A binder for this site has to cover nonpolar side chains, satisfy the backbone hydrogen-bonding groups of exposed β-strands, and live alongside several charged residues, all within a small area. The target is an invasion associated locus B family protein from Alphaproteobacteria, possibly just one domain of it, and the binder is a 71-residue minibinder. Every structure here is a prediction, and every effect on binding is computed from those models rather than measured.

Target sequence: MSFAPTLRRAVPLALALALASGPTAAFYPAAAQGTVKANHGDWQLRCDTPPGAQSEQCALVQNVTAEDRPNVGLTAIVLKTADNKSRLMRVLAPLGVLLPAGLGLRIDNADVGRAGFVRCLPNGCVAEVVMDDELLGKLSKGKQATFIIFQTPEEGIGIPVSLNGFEPGFAALK

Starting binder: SRRRLEYYRQKLQEFAEYEEVDEEEFEKLFQEFLESLDDDDSDYEALLKLQKVIKKYQKSKGENWYYLLVV

Co-folded model of the target and the binder:
Amino acid sequence: MSFAPTLRRAVPLALALALASGPTAAFYPAAAQGTVKANHGDWQLRCDTPPGAQSEQCALVQNVTAEDRPNVGLTAIVLKTADNKSRLMRVLAPLGVLLPAGLGLRIDNADVGRAGFVRCLPNGCVAEVVMDDELLGKLSKGKQATFIIFQTPEEGIGIPVSLNGFEPGFAALK
Amino acid sequence: SRRRLEYYRQKLQEFAEYEEVDEEEFEKLFQEFLESLDDDDSDYEALLKLQKVIKKYQKSKGENWYYLLVV
């Protein structure tokens, strides 16, 4: 039995009616806001306690800009979930990328993985993944992460992000 | 819940389109994922379990890159 016809047929239309009746649109919090609480090498620990929050919320952040292209930059953000059971990496990649190709990751000359984009905002296209222990280990032991964006299927552009200070910065992330 | 399982199925479908996984392999992967779930898993914990299933499949195909699930 094939499930390919199921996705092609009018399922989105029926679900669209159900979604129109509820507040399913999520607010996009400003995850990289707050004040710099500490610097760990090239990473910043940024924290905020929004009004009504029960606890301080922190993220480990690095912004990089391509030297030859002042409007081409990338922001890498590491967060812990509110229950402290999971860790997320959120990346704001440059606009103007080939969305189906996604966002690649190398750590020191080793291929690690590729993630899809969730959506594009005016300040960048977002990829957000749940980090497993293997990825955290590679980030903690590595010297440089290179995020790869694609403007064409044939050519990737590497955006290097220093891992100097990642391990102590992540250890300080509550 | 049924909505959570539909979400995870959609995530696996995104991978299956990327890797061109056929219907039989897809159902095997999804069943392996379902067998790994605990009733008290959070959405993120469940995604990590699905990520493990995908990584195992890719490793069996000789791939060095891992498809990383997005939230």

In the starting model, the binder's third helix lays Tyr44, Leu47 and Leu48 against the target's Val130 and its surroundings, while Lys55 reaches the target's Asp132 and Glu134. The binder's C-terminal tail runs along the target's strands, making backbone hydrogen bonds through Tyr66, Leu68 and Val71. Each edit is compared with the baseline, the best design so far, which is initially this one.

Trial 1, E45Y in the third helix, is predicted to bind worse. Glu45 only grazes the target's Lys85 and Ser86, whereas the tyrosine packs against Lys85. The pose shifts, however: the binder's Tyr44 trades the target's Thr81 and Leu88 for Lys85, Arg87 and a hydrogen bond to the Met131 backbone, and Val71 stops packing on the target's Glu128. The new contacts apparently do not repay the old ones.

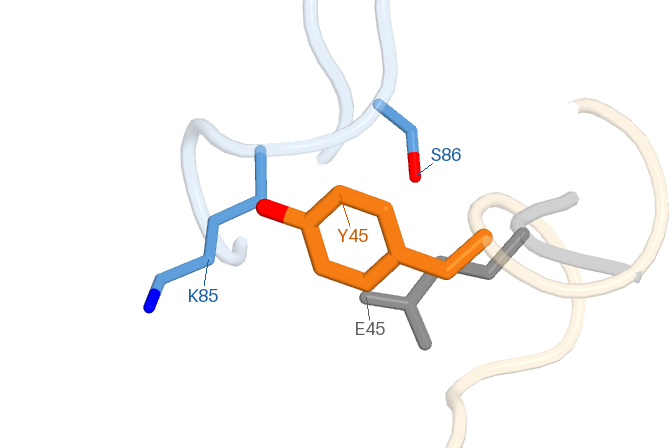
E45Y beside the target's Lys85 and Ser86, with the old side chain in gray, the new one in orange and target residues in blue. Dashes in these pictures mark polar contacts in a single prediction; the text counts only contacts that most of the models share.

Trial 2 makes K55V, further along that helix, and gives a large predicted loss. Lys55 forms salt bridges with both Asp132 and Glu134 of the target. Valine has neither the charge nor the reach to do so, and the model no longer places the binder with confidence, which suggests that this pairing helps fix the pose.

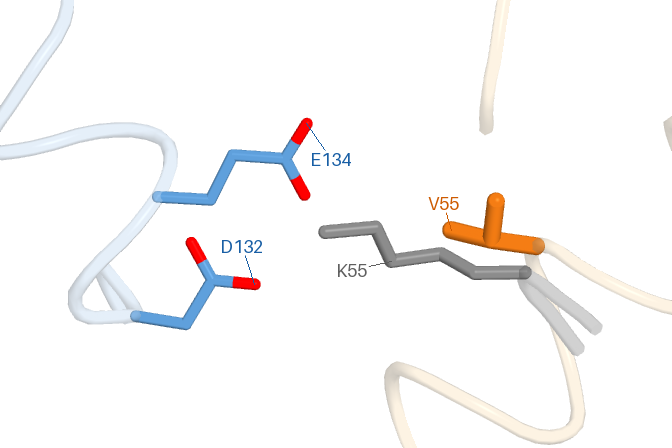
K55V with the target's Asp132 and Glu134.

In trial 3, Y44H leaves predicted binding about the same. Tyr44 rests on the target's Thr81, Ser86, Leu88 and Val130. Histidine gives up Thr81, keeps the other three and hydrogen-bonds to Ser86, so a smaller, more polar ring seems an even exchange on this mixed surface. The baseline keeps its tyrosine.

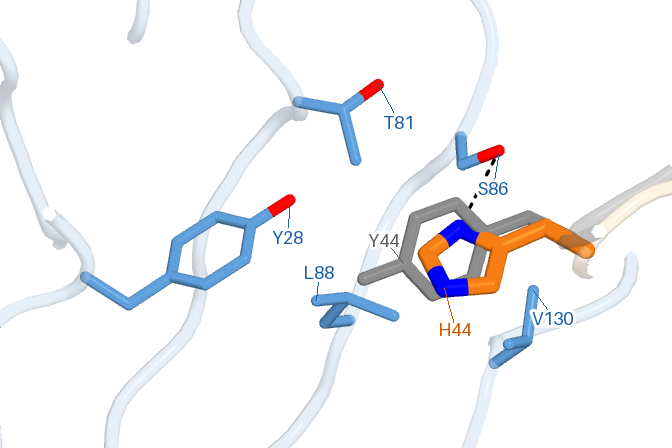
Y44H among the target's Tyr28, Thr81, Ser86, Leu88 and Val130.

Trial 4 places Q10Y in the first helix, with no appreciable predicted effect. Neither side chain makes a steady contact with the target, so the added ring has nothing to work on. Elsewhere, the binder's Trp65 loses touch with the target's Asp111 at no evident cost.

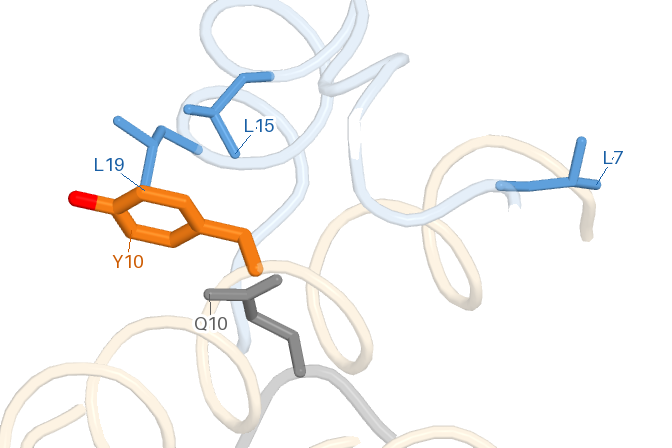
Q10Y with the target's Leu7, Leu15 and Leu19.

F26V, in the second helix, is trial 5 and is expected to make little difference. This position also lacks a steady target contact before and after. The pose moves, with the binder's Leu68 picking up the target's Val129 and Val71 letting go of Glu128, changes that may simply offset each other.

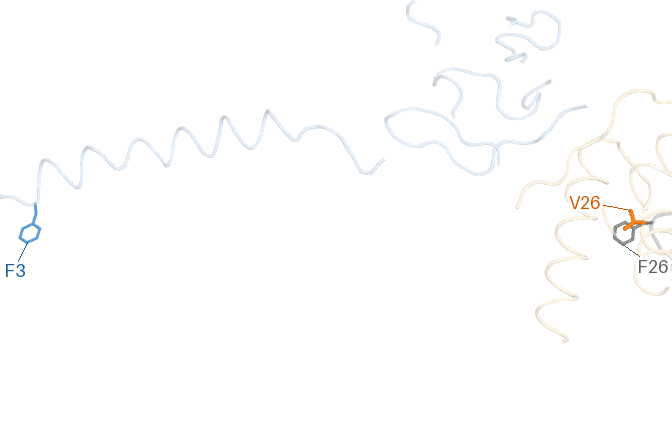
F26V with the target's Phe3.

Trial 6 tries K55N, which is predicted to bind far worse. As with valine, no confident pose emerges. Asparagine is polar, but it is short and neutral and cannot replace the salt bridges to the target's Asp132 and Glu134. Together, the two variants imply that this position needs positive charge, length or both.

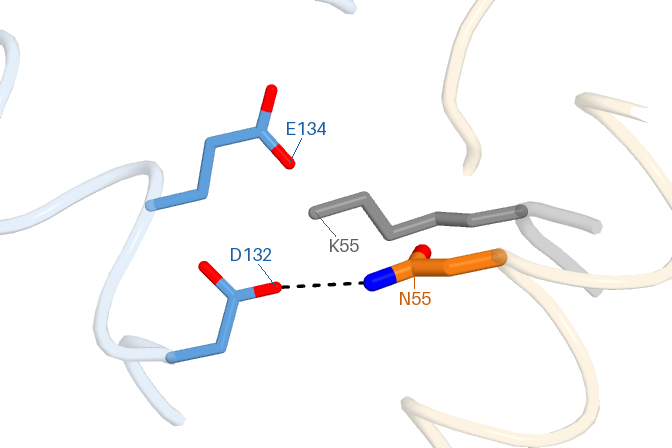
K55N with the target's Asp132 and Glu134.

Trial 7, E45N, comes out about level in predicted binding. The glancing contact with the target's Lys85 and Ser86 disappears. In a shifted pose, the binder's Leu68 gains the target's Val129 and Leu69 makes a backbone hydrogen bond with Val130, while Trp65 leaves Asp111. The charge at position 45 therefore looks dispensable, and the earlier trouble with tyrosine more likely reflects its bulk.

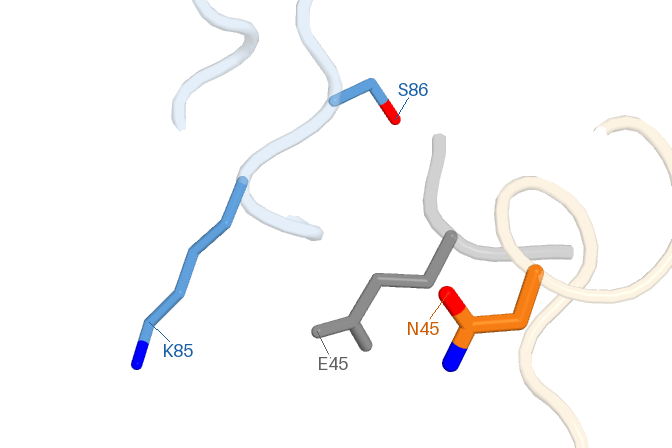
E45N beside the target's Lys85 and Ser86.

Trial 8 puts L68Q in the tail and is expected to hurt badly. Leu68 packs across the target's Gly113, Arg114 and Ala115, and its backbone hydrogen-bonds to Arg114. Glutamine keeps that bond and, as the pose shifts, touches Val129, but it loses Gly113. Glycine leaves the strand's backbone open to close packing, and a flexible polar amide is probably a poor cover for it.

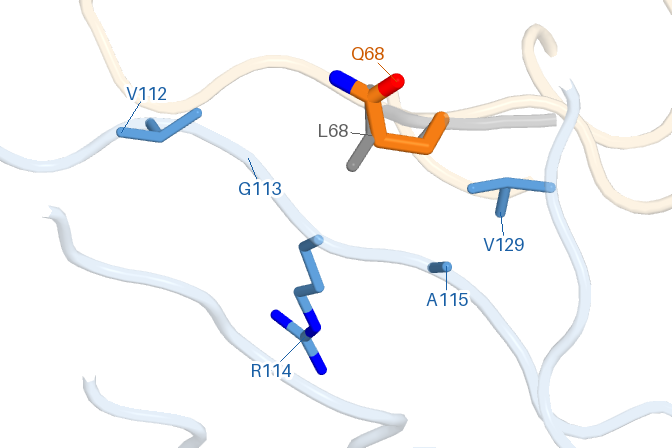
L68Q with the target's Val112, Gly113, Arg114, Ala115 and Val129.

With L68V, trial 9 gives another large predicted loss. Valine makes the same contacts as glutamine, keeping the backbone bond and packing on the target's Arg114, Ala115 and Val129 while missing Gly113. Being nonpolar is evidently not enough, and the shorter side chain presumably leaves a gap.

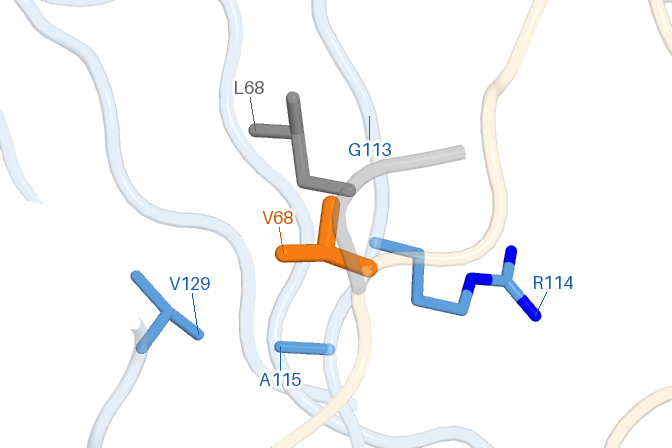
L68V with the target's Gly113, Arg114, Ala115 and Val129.

In trial 10, V70Y is predicted to weaken binding sharply. Val70 sits among the target's Ala115, Gly116, Val118 and Glu128, and with tyrosine there the binder has no reliable placement. The likeliest reading is that a snug seat for valine cannot take a large ring without dislodging the tail.

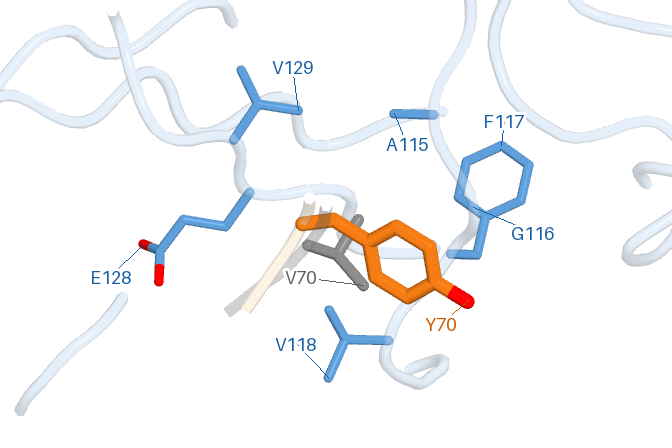
V70Y with the target's Ala115, Gly116, Phe117, Val118, Glu128 and Val129.

Trial 11, Y66I, is roughly neutral for predicted binding. Tyr66 holds the target's Val112 and Arg114 through backbone hydrogen bonds, and isoleucine keeps both, which may be why the side chain matters so little. The pose shifts: the binder's Leu68 gains the target's Val129, Tyr18 comes off Arg114, and Trp65 comes off Asp111 and Gly113. Those lost contacts seem to carry little weight.

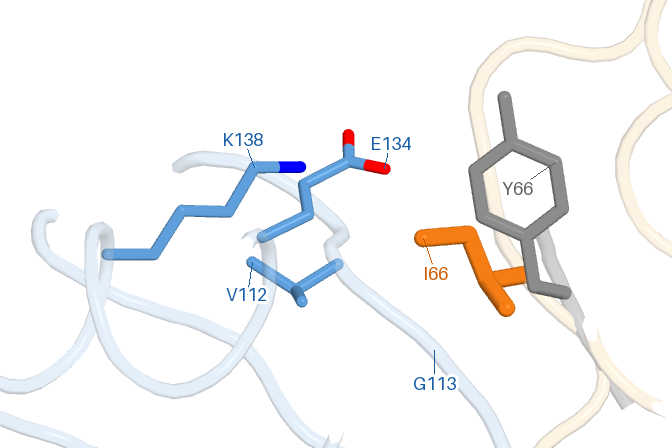
Y66I with the target's Val112, Gly113, Glu134 and Lys138.

Trial 12 makes W65E, a predicted gain, and this design becomes the baseline. Trp65 lies against the target's Asp111 and Gly113. Glutamate still touches both and adds a salt bridge to Arg114, though it brings its negative charge close to Asp111. The pose also shifts, and the binder's Lys59 pairs with the target's Glu134. The two new salt bridges plausibly outweigh the repulsion, but their contributions cannot be separated.

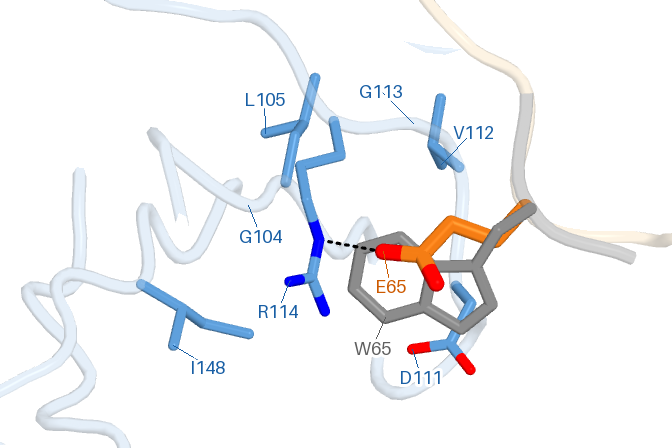
W65E with the target's Gly104, Leu105, Asp111, Val112, Gly113, Arg114 and Ile148.

Trial 13 adds L68E to this baseline and is predicted to bind worse. Leu68 now touches the target's Val129 as well as Gly113, Arg114 and Ala115. Glutamate keeps the backbone bond and most of the packing, but it too misses Gly113, and it forms no salt bridge with Arg114. The binder's Val70 also loses the target's Glu128. A carboxylate here probably sheds water without finding a partner.

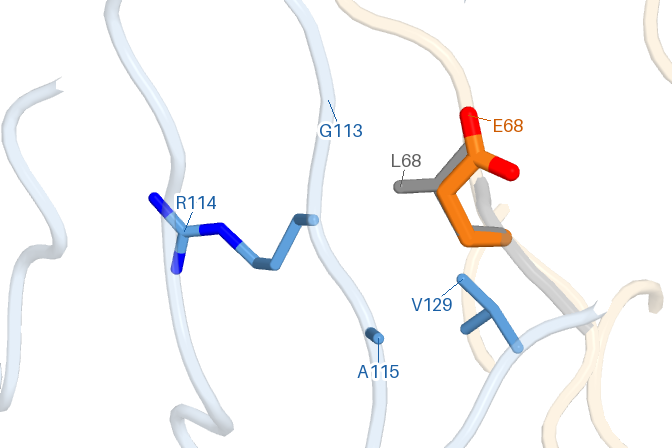
L68E with the target's Gly113, Arg114, Ala115 and Val129.

L69M, in trial 14, is expected to hurt. Leu69 only brushes the target's Glu128, Val129 and Val130, while methionine packs on Val130 and makes a backbone hydrogen bond to it. Meanwhile the binder's Val70 loses the target's Glu128 and Val71 loses Val129, so the closer fit at one residue may come at the expense of the tail's tip.

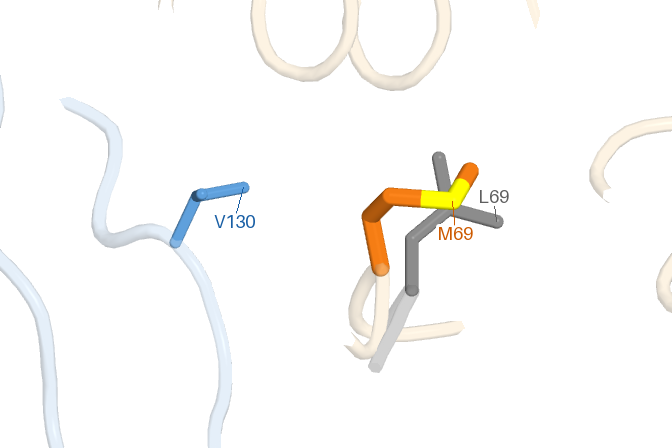
L69M with the target's Val130.

Trial 15 tries L68Y, which is predicted to bind better and is carried forward with W65E. Tyrosine keeps the backbone bond to the target's Arg114 and the packing on Gly113 and Val129. It gives up packing on Arg114 and Ala115 but reaches Leu135, while the binder's Leu47 comes off Val130. Of the replacements tried here, only tyrosine retains Gly113. Its flat ring probably covers that stretch of backbone while extending to a nonpolar partner that leucine does not touch.

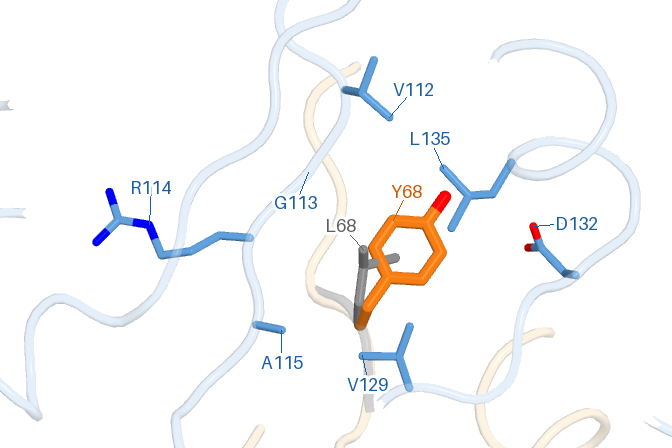
L68Y, with the old binder laid onto the new pose, among the target's Val112, Gly113, Arg114, Ala115, Val129, Asp132 and Leu135.

Trial 16, E6L in the first helix, leaves predicted binding essentially unchanged. Neither glutamate nor leucine makes steady contact with the target, so the extra nonpolar surface seems to go unused, and the baseline stands.

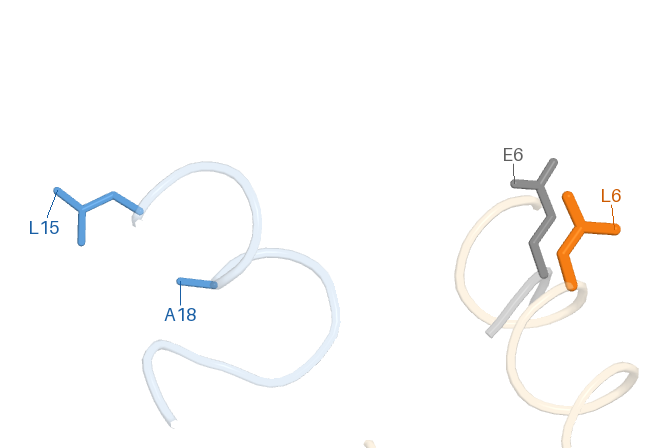
E6L with the target's Leu15 and Ala18.

The best design is therefore W65E+L68Y, which has a confidently modelled interface and is predicted to bind far better than the start.

Final binder: SRRRLEYYRQKLQEFAEYEEVDEEEFEKLFQEFLESLDDDDSDYEALLKLQKVIKKYQKSKGENEYYYLVV

In its model, the Lys59 salt bridge to the target's Glu134 persists, but the one from Glu65 to Arg114 is no longer seen, which cautions against crediting that pair too heavily. The binder's Arg3, Tyr7 and Asp43 also touch the target's Ala18, Leu19 and Pro23, respectively, though no trial tests those contacts.

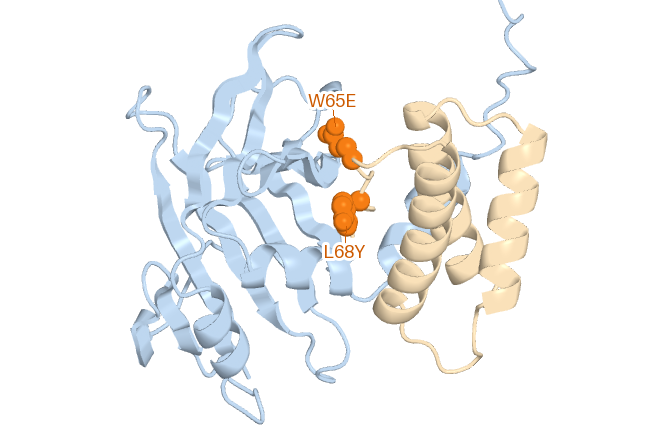
The final complex, with the target in pale blue, the binder in pale orange and the side chains that differ from the start as orange spheres.

The predictions favor a binder whose tail hydrogen-bonds to the backbone of the target's Val112, Arg114 and Glu128 while a helix covers Val130. On that tail, position 68 needs a side chain broad enough to cover the target's Gly113, with tyrosine, which also reaches Leu135, the best of those tried. Position 70 favors compact valine, position 69 leucine over methionine, and position 65 glutamate over tryptophan, while position 66 seems to work mainly through its backbone. On the helix, position 55 wants a long, positive side chain facing the target's Asp132 and Glu134, supported by Lys59, and position 44 accepts either tyrosine or histidine. The models argue against short neutral residues at 55, against valine, glutamine or glutamate at 68, and against a bulky ring at 45 or 70, and they show no benefit from the edits at 6, 10 and 26, which make no steady contact with the target.